# Design review: a minibinder for 6-carboxy-5,6,7,8-tetrahydropterin synthase

The target is bacterial 6-carboxy-5,6,7,8-tetrahydropterin synthase.

Target sequence: MYELTVRSHFDAAHFLKNYQGKCAHIHGHTWQVEVKIRGNNLDETGMLVDFSLVKKNLRAIAGQLDHSLLNDLAFFKDINPTAENISKIIFYKMEESLKEYPVSVNSVTVWESPGAAATFIKDEEEGGE

Starting binder sequence: DEIEEYKRQARRYYKKAVKKIRKLGKKNGLSKKEEEERINRLKLVKEGLIKSADDIERGDRPPNARLIILIGLKYLKKAINQ

Predicted structure:
Amino acid sequence: MYELTVRSHFDAAHFLKNYQGKCAHIHGHTWQVEVKIRGNNLDETGMLVDFSLVKKNLRAIAGQLDHSLLNDLAFFKDINPTAENISKIIFYKMEESLKEYPVSVNSVTVWESPGAAATFIKDEEEGGE
Amino acid sequence: DEIEEYKRQARRYYKKAVKKIRKLGKKNGLSKKEEEERINRLKLVKEGLIKSADDIERGDRPPNARLIILIGLKYLKKAINQ
Repeated sequence: MYELTVRSHFDAAHFLKNYQGKCAHIHGHTWQVEVKIRGNNLDETGMLVDFSLVKKNLRAIAGQLDHSLLNDLAFFKDINPTAENISKIIFYKMEESLKEYPVSVNSVTVWESPGAAATFIKDEEEGGE
Repeated sequence: DEIEEYKRQARRYYKKAVKKIRKLGKKNGLSKKEEEERINRLKLVKEGLIKSADDIERGDRPPNARLIILIGLKYLKKAINQ
């Protein structure tokens, strides 16, 4: 099994609703994003999937978040734009963008700062895994 | 001075938005709880953008400080027109 890693970033502001701390105020980050893609089958050129395709798809998804107040985006209508929720949203968008390829998205990691990240990993449904 | 102007706009927009929210509450358009929640959100946006402005004036260059100021001003101004 092979695993590819691709990274991107976006700049966005957010605040947390129903919160009594510093994060209740509007503030911003340069959010770092890391996507891990898995598969077993290489193509004729020896690639699992083209890095350029994965990067392009990730940049397009990050571009929907970039230069925005995350709280105004439809994705966050009823949930706080936390690193946890951002990672889950990016995961499913990447999964949809790669659905025609014989690969799977293993994880998405979102860094709020160099010292703090959240990773979304989809639950496995096979027995004993 | 550009930064001081942003802070003055933020305070002005906040005051106008609060007045509008209070008028909606008087006309029974909002519950008291909804009124205070909206006002508190506007206060936190105003305070956060002013903090970013102060950081720039202190010579700090936090990433996105100007983006936060402009997003915050847009948020406060939008609340006046709702």

Nothing here rests on measurement, as every structure and every outcome is a computed prediction.

## 1. Position 71

After the edit I to L at position 71, predicted binding is better than that of the starting design. From helix 3 of the binder, I71 rests against target A13, S68 and L69, whereas L71 keeps only S68. The contacts do not explain the gain, though leucine's shape may sit more comfortably here. This candidate becomes the reference, the design on which further edits are made and against which they are judged.

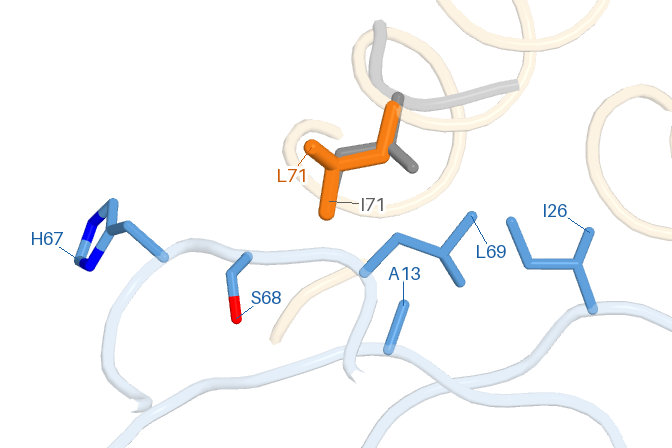
I to L at position 71, with the old side chain in gray, the new one in orange, and target A13, I26, H67, S68 and L69 in blue. Only one of the repeated predictions is pictured each time, with dashes for its possible hydrogen bonds; only those that persist from model to model count as bonds in the text.

## 2. Positions 41, 72 and 78

Should the binder carry R to N at position 41, G to Q at position 72 and K to L at position 78, its affinity is predicted to fall sharply. In the reference, R41 on helix 2 lies against target F15. On helix 3, G72 grazes target I26 and K78 forms a salt bridge with target D72. The candidate cannot be placed reliably on the target. Loss of the charge pair or crowding where glycine stood could contribute, but the edits cannot be separated, and none is kept.

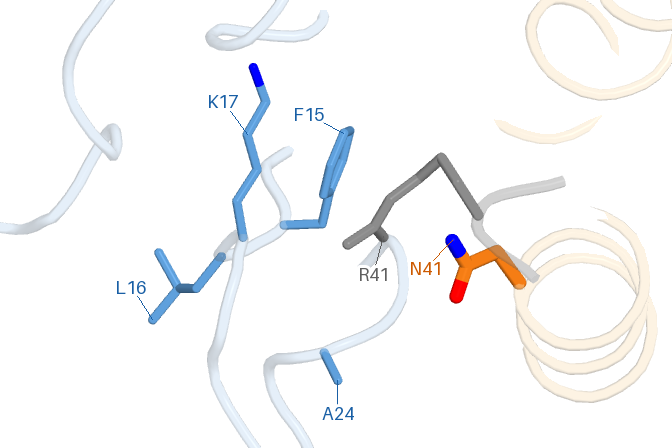
R to N at position 41, with target F15, L16, K17 and A24.

## 3. Positions 71 and 75

When you put L to Y at position 71 and Y to N at position 75 into the binder, modelled affinity drops steeply. The reference's L71 meets target S68, and its Y75, a helical turn away, covers target F15 and L69. No dependable bound structure emerges for the candidate. Tyrosine may be too large at 71, and a short, polar asparagine at 75 may leave the hydrophobic patch uncovered. The reference stands.

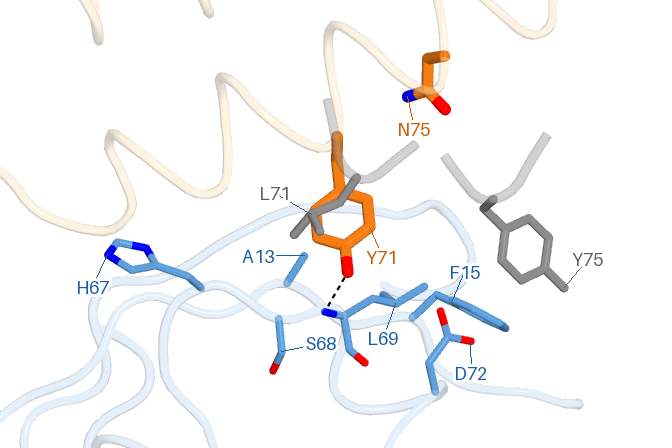
L to Y at position 71 and Y to N at position 75, with target residues including F15, S68 and L69.

## 4. Position 68

For I to M at position 68, the computed result is much weaker binding. Binder I68, on helix 3, sits against target I26, H27 and G28, where a loop runs into a strand. With methionine, the binder's placement becomes uncertain. Both side chains are hydrophobic, so the likely difficulty is shape: methionine is longer, more flexible and unbranched. The edit is dropped.

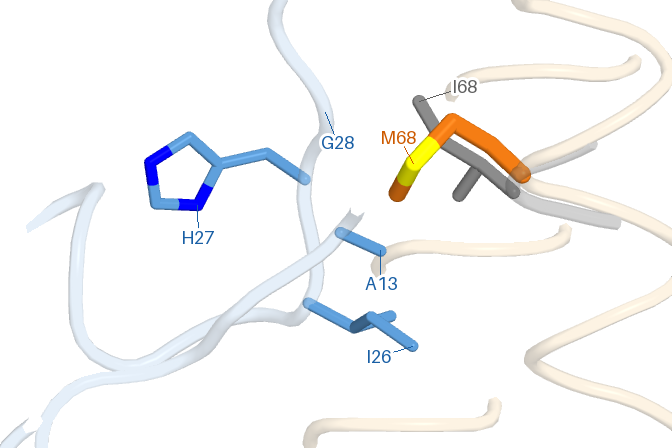
I to M at position 68, with target A13, I26, H27 and G28.

## 5. Position 68

It seems that I to V at position 68, placed in the reference, is highly favorable to predicted binding. V68 retains target I26 and H27 but gives up G28. Meanwhile, binder N64 picks up target G28, and binder L71 reaches target L69. Valine keeps isoleucine's branch at the beta carbon, next to the backbone, while being one carbon smaller, which plausibly lets the rest of helix 3 settle against the target. V68 joins L71 in the reference.

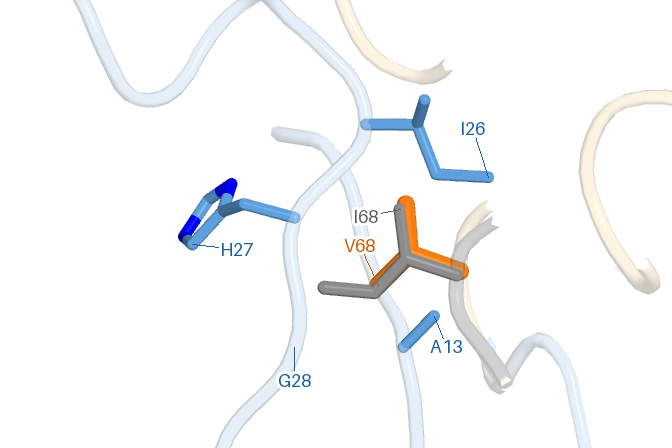
I to V at position 68, with target A13, I26, H27 and G28.

## 6. Position 45

Given V to A at position 45, the model expects greatly diminished binding. V45 on helix 2 presses against target F15, while alanine only brushes target I26. The hydrogen bond from binder N64 to target T30 also disappears. Alanine's lone methyl group is probably too short to cover the aromatic ring, so V45 stays.

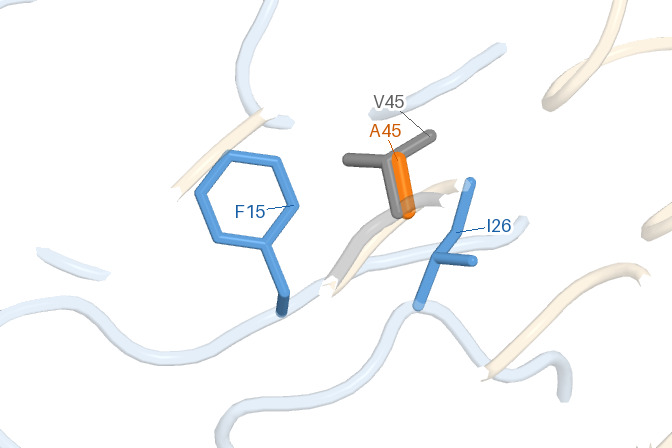
V to A at position 45, with target F15 and I26.

## 7. Position 44

After L to S at position 44, predicted binding is far worse than that of the reference. L44 on helix 2 lies across target A24 and H25. Serine exchanges that packing for a hydrogen bond to the backbone of A24. A hydroxyl must give up water to make such a bond, and the return apparently falls well short of what burying leucine provides. L44 is retained.

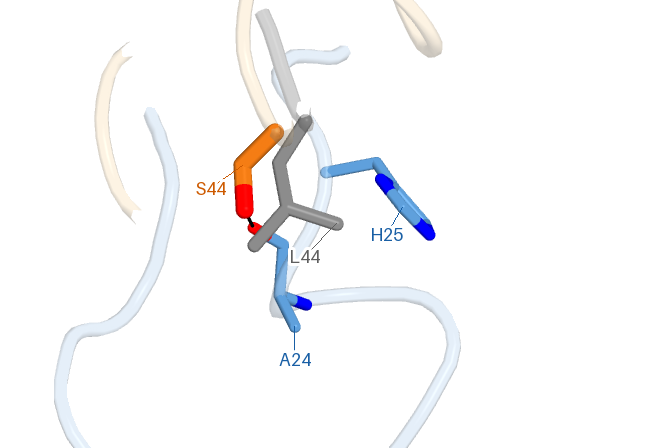
L to S at position 44, with target A24 and H25.

## 8. Positions 41, 44 and 71

Should the binder carry R to I at position 41, L to V at position 44 and L to W at position 71, its computed affinity will fall a long way. In the reference, R41 meets target F15, L44 meets target A24 and H25, and L71 meets target S68 and L69. The candidate's complex is too uncertain to interpret. Valine may lack reach and tryptophan may lack room, but no single edit can be blamed. All three are set aside.

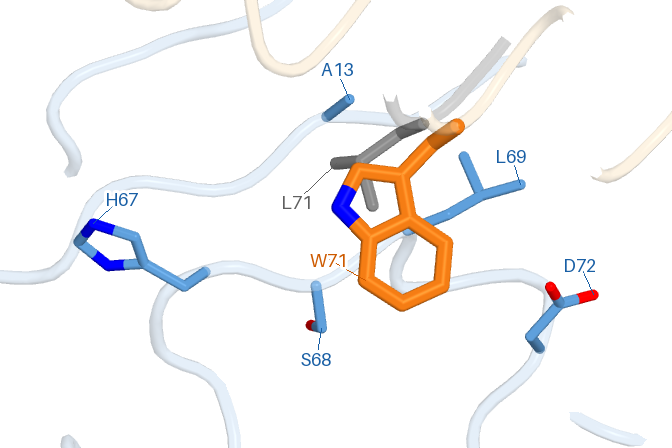
L to W at position 71, with target A13, H67, S68, L69 and D72.

## 9. Positions 41 and 61

When you put R to H at position 41 and R to N at position 61 into the binder, predicted affinity rises. H41 keeps arginine's contact with target F15 and adds target K17. Position 61, in a binder loop, has no consistent partner before or after. Elsewhere, binder L44 gains a hydrogen bond between its backbone and that of target I26, and binder E47 settles against target H25.

Removing a positive charge near K17 may let helix 2 sit better, although a contribution from position 61 cannot be excluded. Both edits enter the reference.

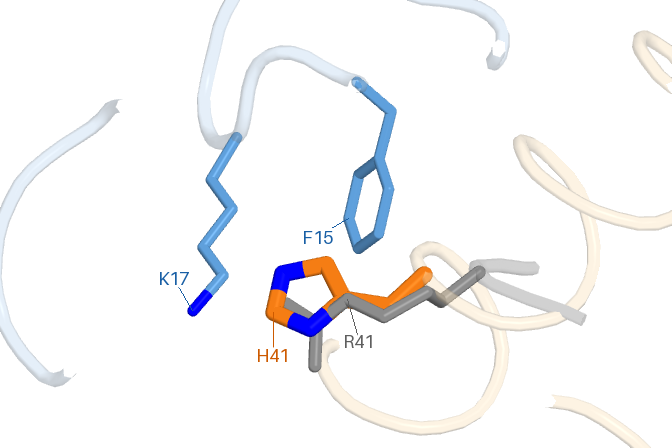
R to H at position 41, with target F15 and K17.

## 10. Position 68

For V to T at position 68, computed binding is essentially unaltered. Threonine has nearly the shape of valine, preserves the contacts with target I26 and H27, and adds a hydrogen bond to the backbone of target G28. That bond may only repay the cost of burying a polar group. The reference keeps V68.

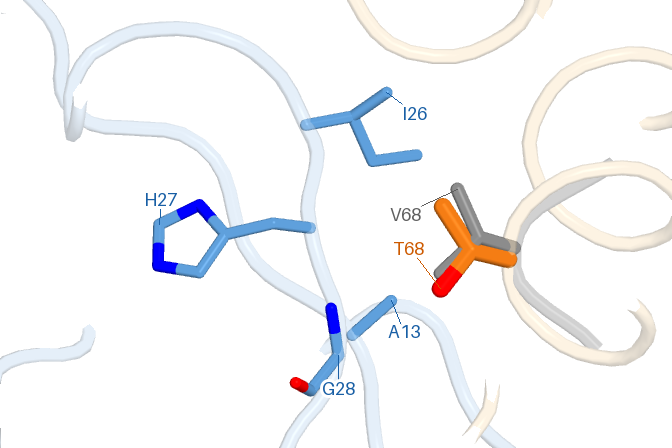
V to T at position 68, with target A13, I26, H27 and G28.

## 11. Position 51

It seems that K to E at position 51 is inconsequential for predicted binding. K51 on helix 2 makes no lasting contact, whereas E51 leans on target H25 and hydrogen bonds to it. Binder V45 also gains target I26. These additions bring no clear benefit, perhaps because water competes well for the glutamate. The edit is not adopted from this candidate.

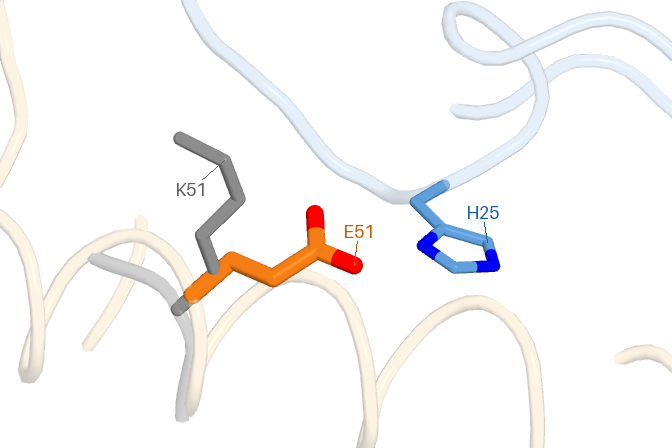
K to E at position 51, with target H25.

## 12. Position 64

Given N to M at position 64, the model expects binding to stay about the same. N64 on helix 3 touches target D11 and G28, and methionine extends that footprint to target H29. This strand surface appears to accept either a polar amide or a longer nonpolar chain. The reference is unchanged.

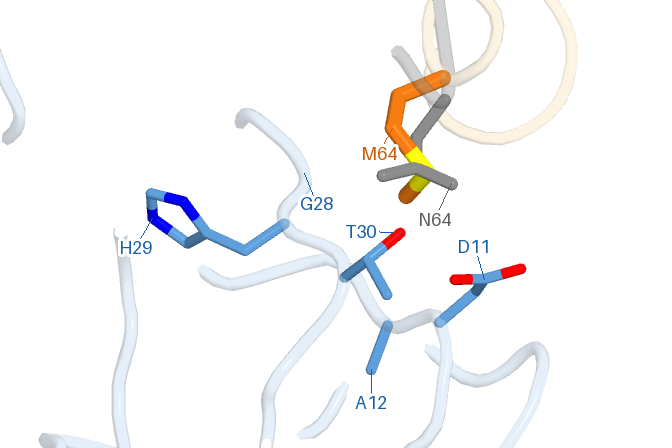
N to M at position 64, with target D11, A12, G28, H29 and T30.

## 13. Position 68

After V to H at position 68, modelled binding is much worse than that of the reference. Valine fits against target I26 and H27, while the histidine candidate has no trustworthy docked arrangement. Taken with methionine, isoleucine and threonine, this suggests a tight space that suits a small, beta-branched residue and cannot hold a ring. V68 remains.

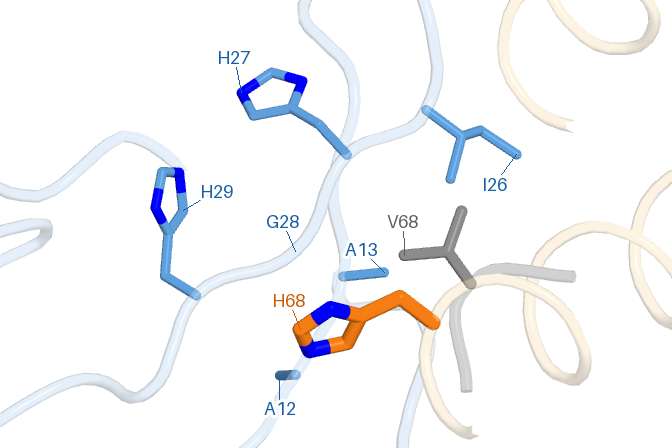
V to H at position 68, with target residues including I26, H27 and G28.

## 14. Positions 49, 68 and 78

Should the binder carry L to M at position 49, V to L at position 68 and K to D at position 78, its affinity is expected to fall heavily. In the reference, L49 on helix 2 skims target I26, V68 contacts target I26 and H27, and K78 pairs with target D72. How the candidate would sit is unresolved. Leucine adds bulk and lacks the beta branch at 68, and aspartate at 78 would face a like charge. Either is a plausible cause, though neither is isolated. No edit is carried forward.

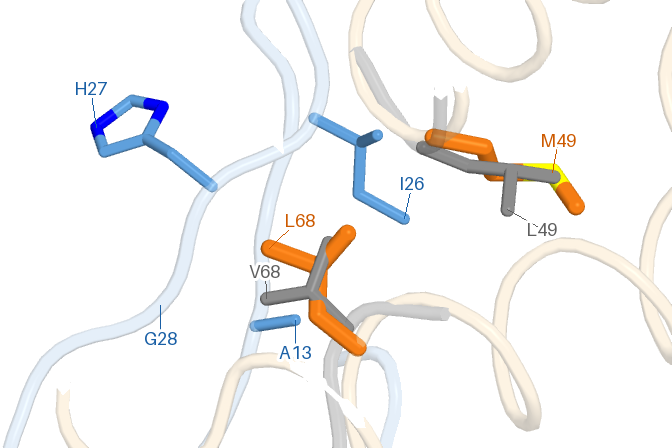
V to L at position 68 and L to M at position 49, with target A13, I26, H27 and G28.

## 15. Positions 41, 51 and 64

When you put H to D at position 41, K to E at position 51 and N to M at position 64 into the binder, computed affinity rises. D41 holds on to target F15 and K17 and now forms a salt bridge with the lysine. As in the earlier single edits, E51 engages target H25, M64 extends to target H29, and binder V45 gains target I26.

The edits at 51 and 64 are each neutral alone, which makes the new charge pair an attractive explanation. However, D41 is not tested by itself, and the gain may depend on the combination. All three pass into the reference.

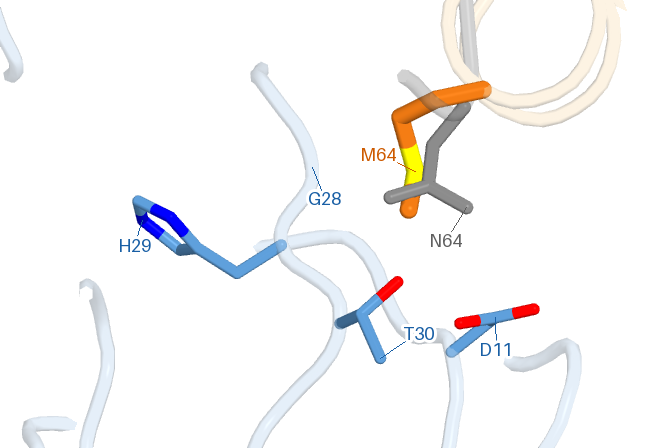
N to M at position 64, with target D11, G28, H29 and T30.

## 16. Position 71

For L to F at position 71, the computed result is weaker binding. Phenylalanine keeps leucine's contacts with target S68 and L69 and adds target A13 and H67. Elsewhere, though, binder V45 loses target I26, binder M64 loses target H29, and binder L67 loses target D11. The ring seems to gain its own contacts by shifting the rest of the binder out of place. L71 stays.

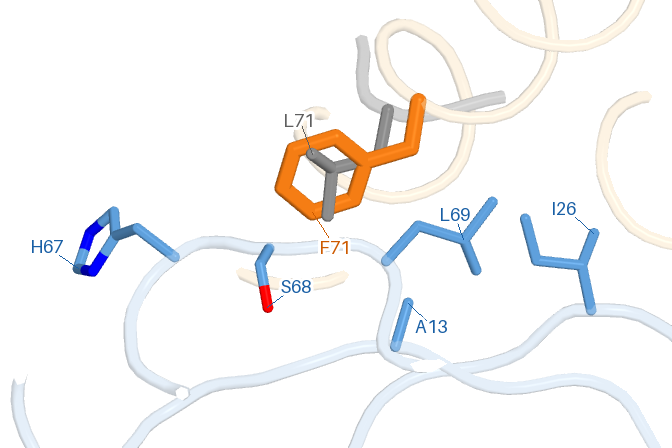
L to F at position 71, with target A13, I26, H67, S68 and L69.

## 17. Positions 41, 64 and 67

Given D to V at position 41, M to N at position 64 and L to Q at position 67, the model expects diminished binding. V41 still meets target F15 and K17 but cannot form the salt bridge. N64 contacts target G28 and hydrogen bonds to its backbone, while losing D11 and H29. On helix 3, L67 rests on target D11 and H67, whereas Q67 makes only glancing contact with those residues and A12. Binder V45 also loses target I26. Lost charge pairing and looser packing may both matter, and the reference stands.

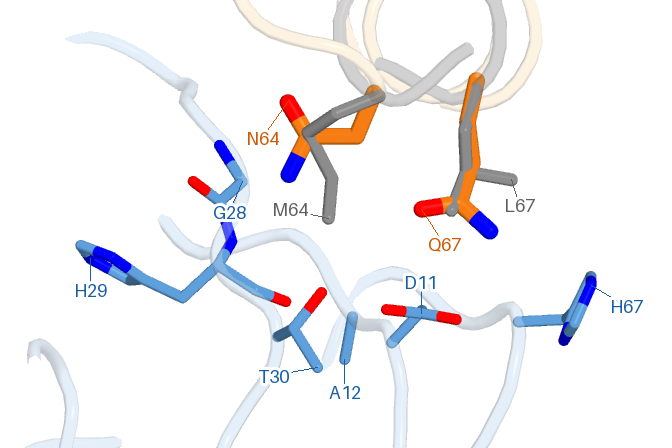
M to N at position 64 and L to Q at position 67, with target residues including D11, G28, H29 and H67.

## 18. Positions 20 and 78

After K to R at position 20 and K to R at position 78, predicted binding is on par with that of the reference. Position 20, on helix 1, has no stable target contact with either residue. R78 preserves lysine's salt bridge to target D72, suggesting that either positive side chain serves. The reference keeps both lysines.

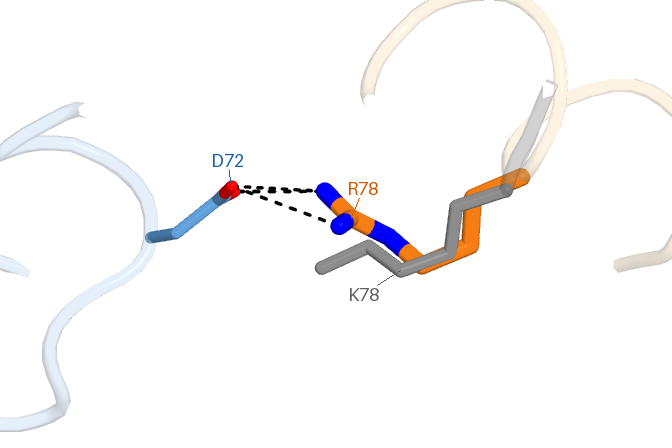
K to R at position 78, with target D72.

## 19. Positions 48, 67 and 71

Should the binder carry G to A at position 48, L to H at position 67 and L to V at position 71, its predicted affinity will fall sharply. In the reference, G48 on helix 2 lies just within reach of target H25 and I26, L67 meets target D11 and H67, and L71 meets target S68 and L69. The candidate yields no reliable complex. An added methyl at 48 could crowd the target loop, and replacing the leucines could loosen helix 3's packing, but these effects cannot be told apart. The edits are discarded.

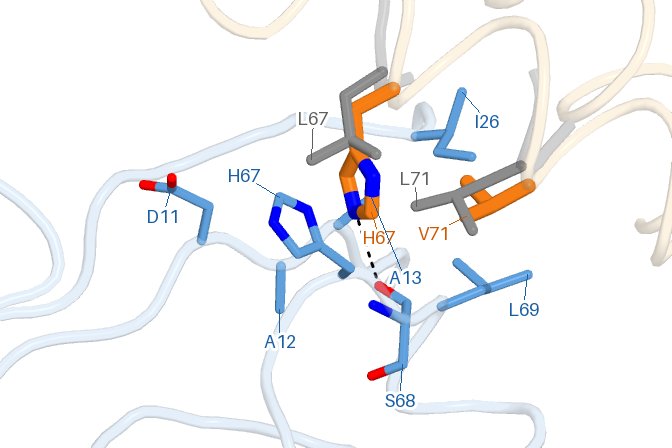
L to H at position 67 and L to V at position 71 of the binder, with target residues including D11, H67, S68 and L69.

## The final design and what the target favors

The best design is candidate 15, whose predicted binding is far better than that of the start. It differs from the starting binder in carrying D41, E51, N61, M64, V68 and L71, and its interface is modelled with confidence.

Final binder sequence: DEIEEYKRQARRYYKKAVKKIRKLGKKNGLSKKEEEERINDLKLVKEGLIESADDIERGDNPPMARLVILLGLKYLKKAINQ

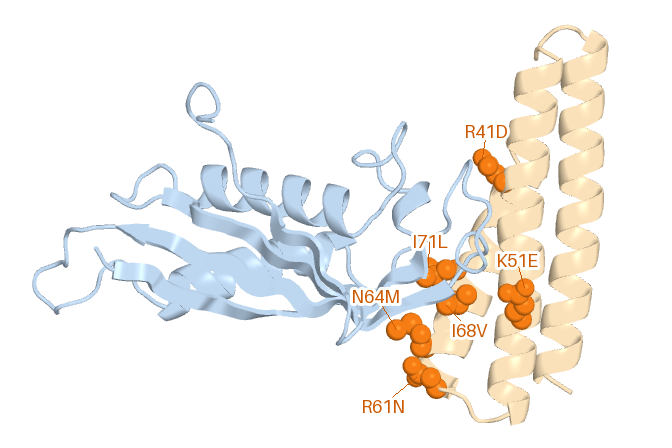
The whole final complex, with the target in pale blue, the binder in pale orange, and side chains that differ from the start as orange spheres.

The predictions favor an interface carried by helices 2 and 3. On helix 2, they call for substantial hydrophobic side chains: L44 against target F15, A24 and H25, and V45 against target F15 and I26. Position 41 faces target K17, and designs improve as it goes from arginine to histidine to aspartate, always alongside other edits. E51 can hydrogen bond to target H25 but offers no clear gain alone.

On helix 3, the clearest preference is for a small, beta-branched residue at 68, valine or threonine, against target I26 and H27. Leucine does best among the residues tried at 71, beside target S68 and L69, while position 64 accepts asparagine or methionine. The favored designs also keep L67 against target D11 and H67, Y75 over target F15 and L69, and a positive charge at 78 opposite target D72, although these positions are only edited in combination.

The predictions argue against longer or ring-shaped side chains at 68, aromatic residues at 71, and cutting positions 44 or 45 down to very small residues. They favor side chains sized to let both helices sit against the target together, and an extra contact or hydrogen bond does not make up for losing that fit.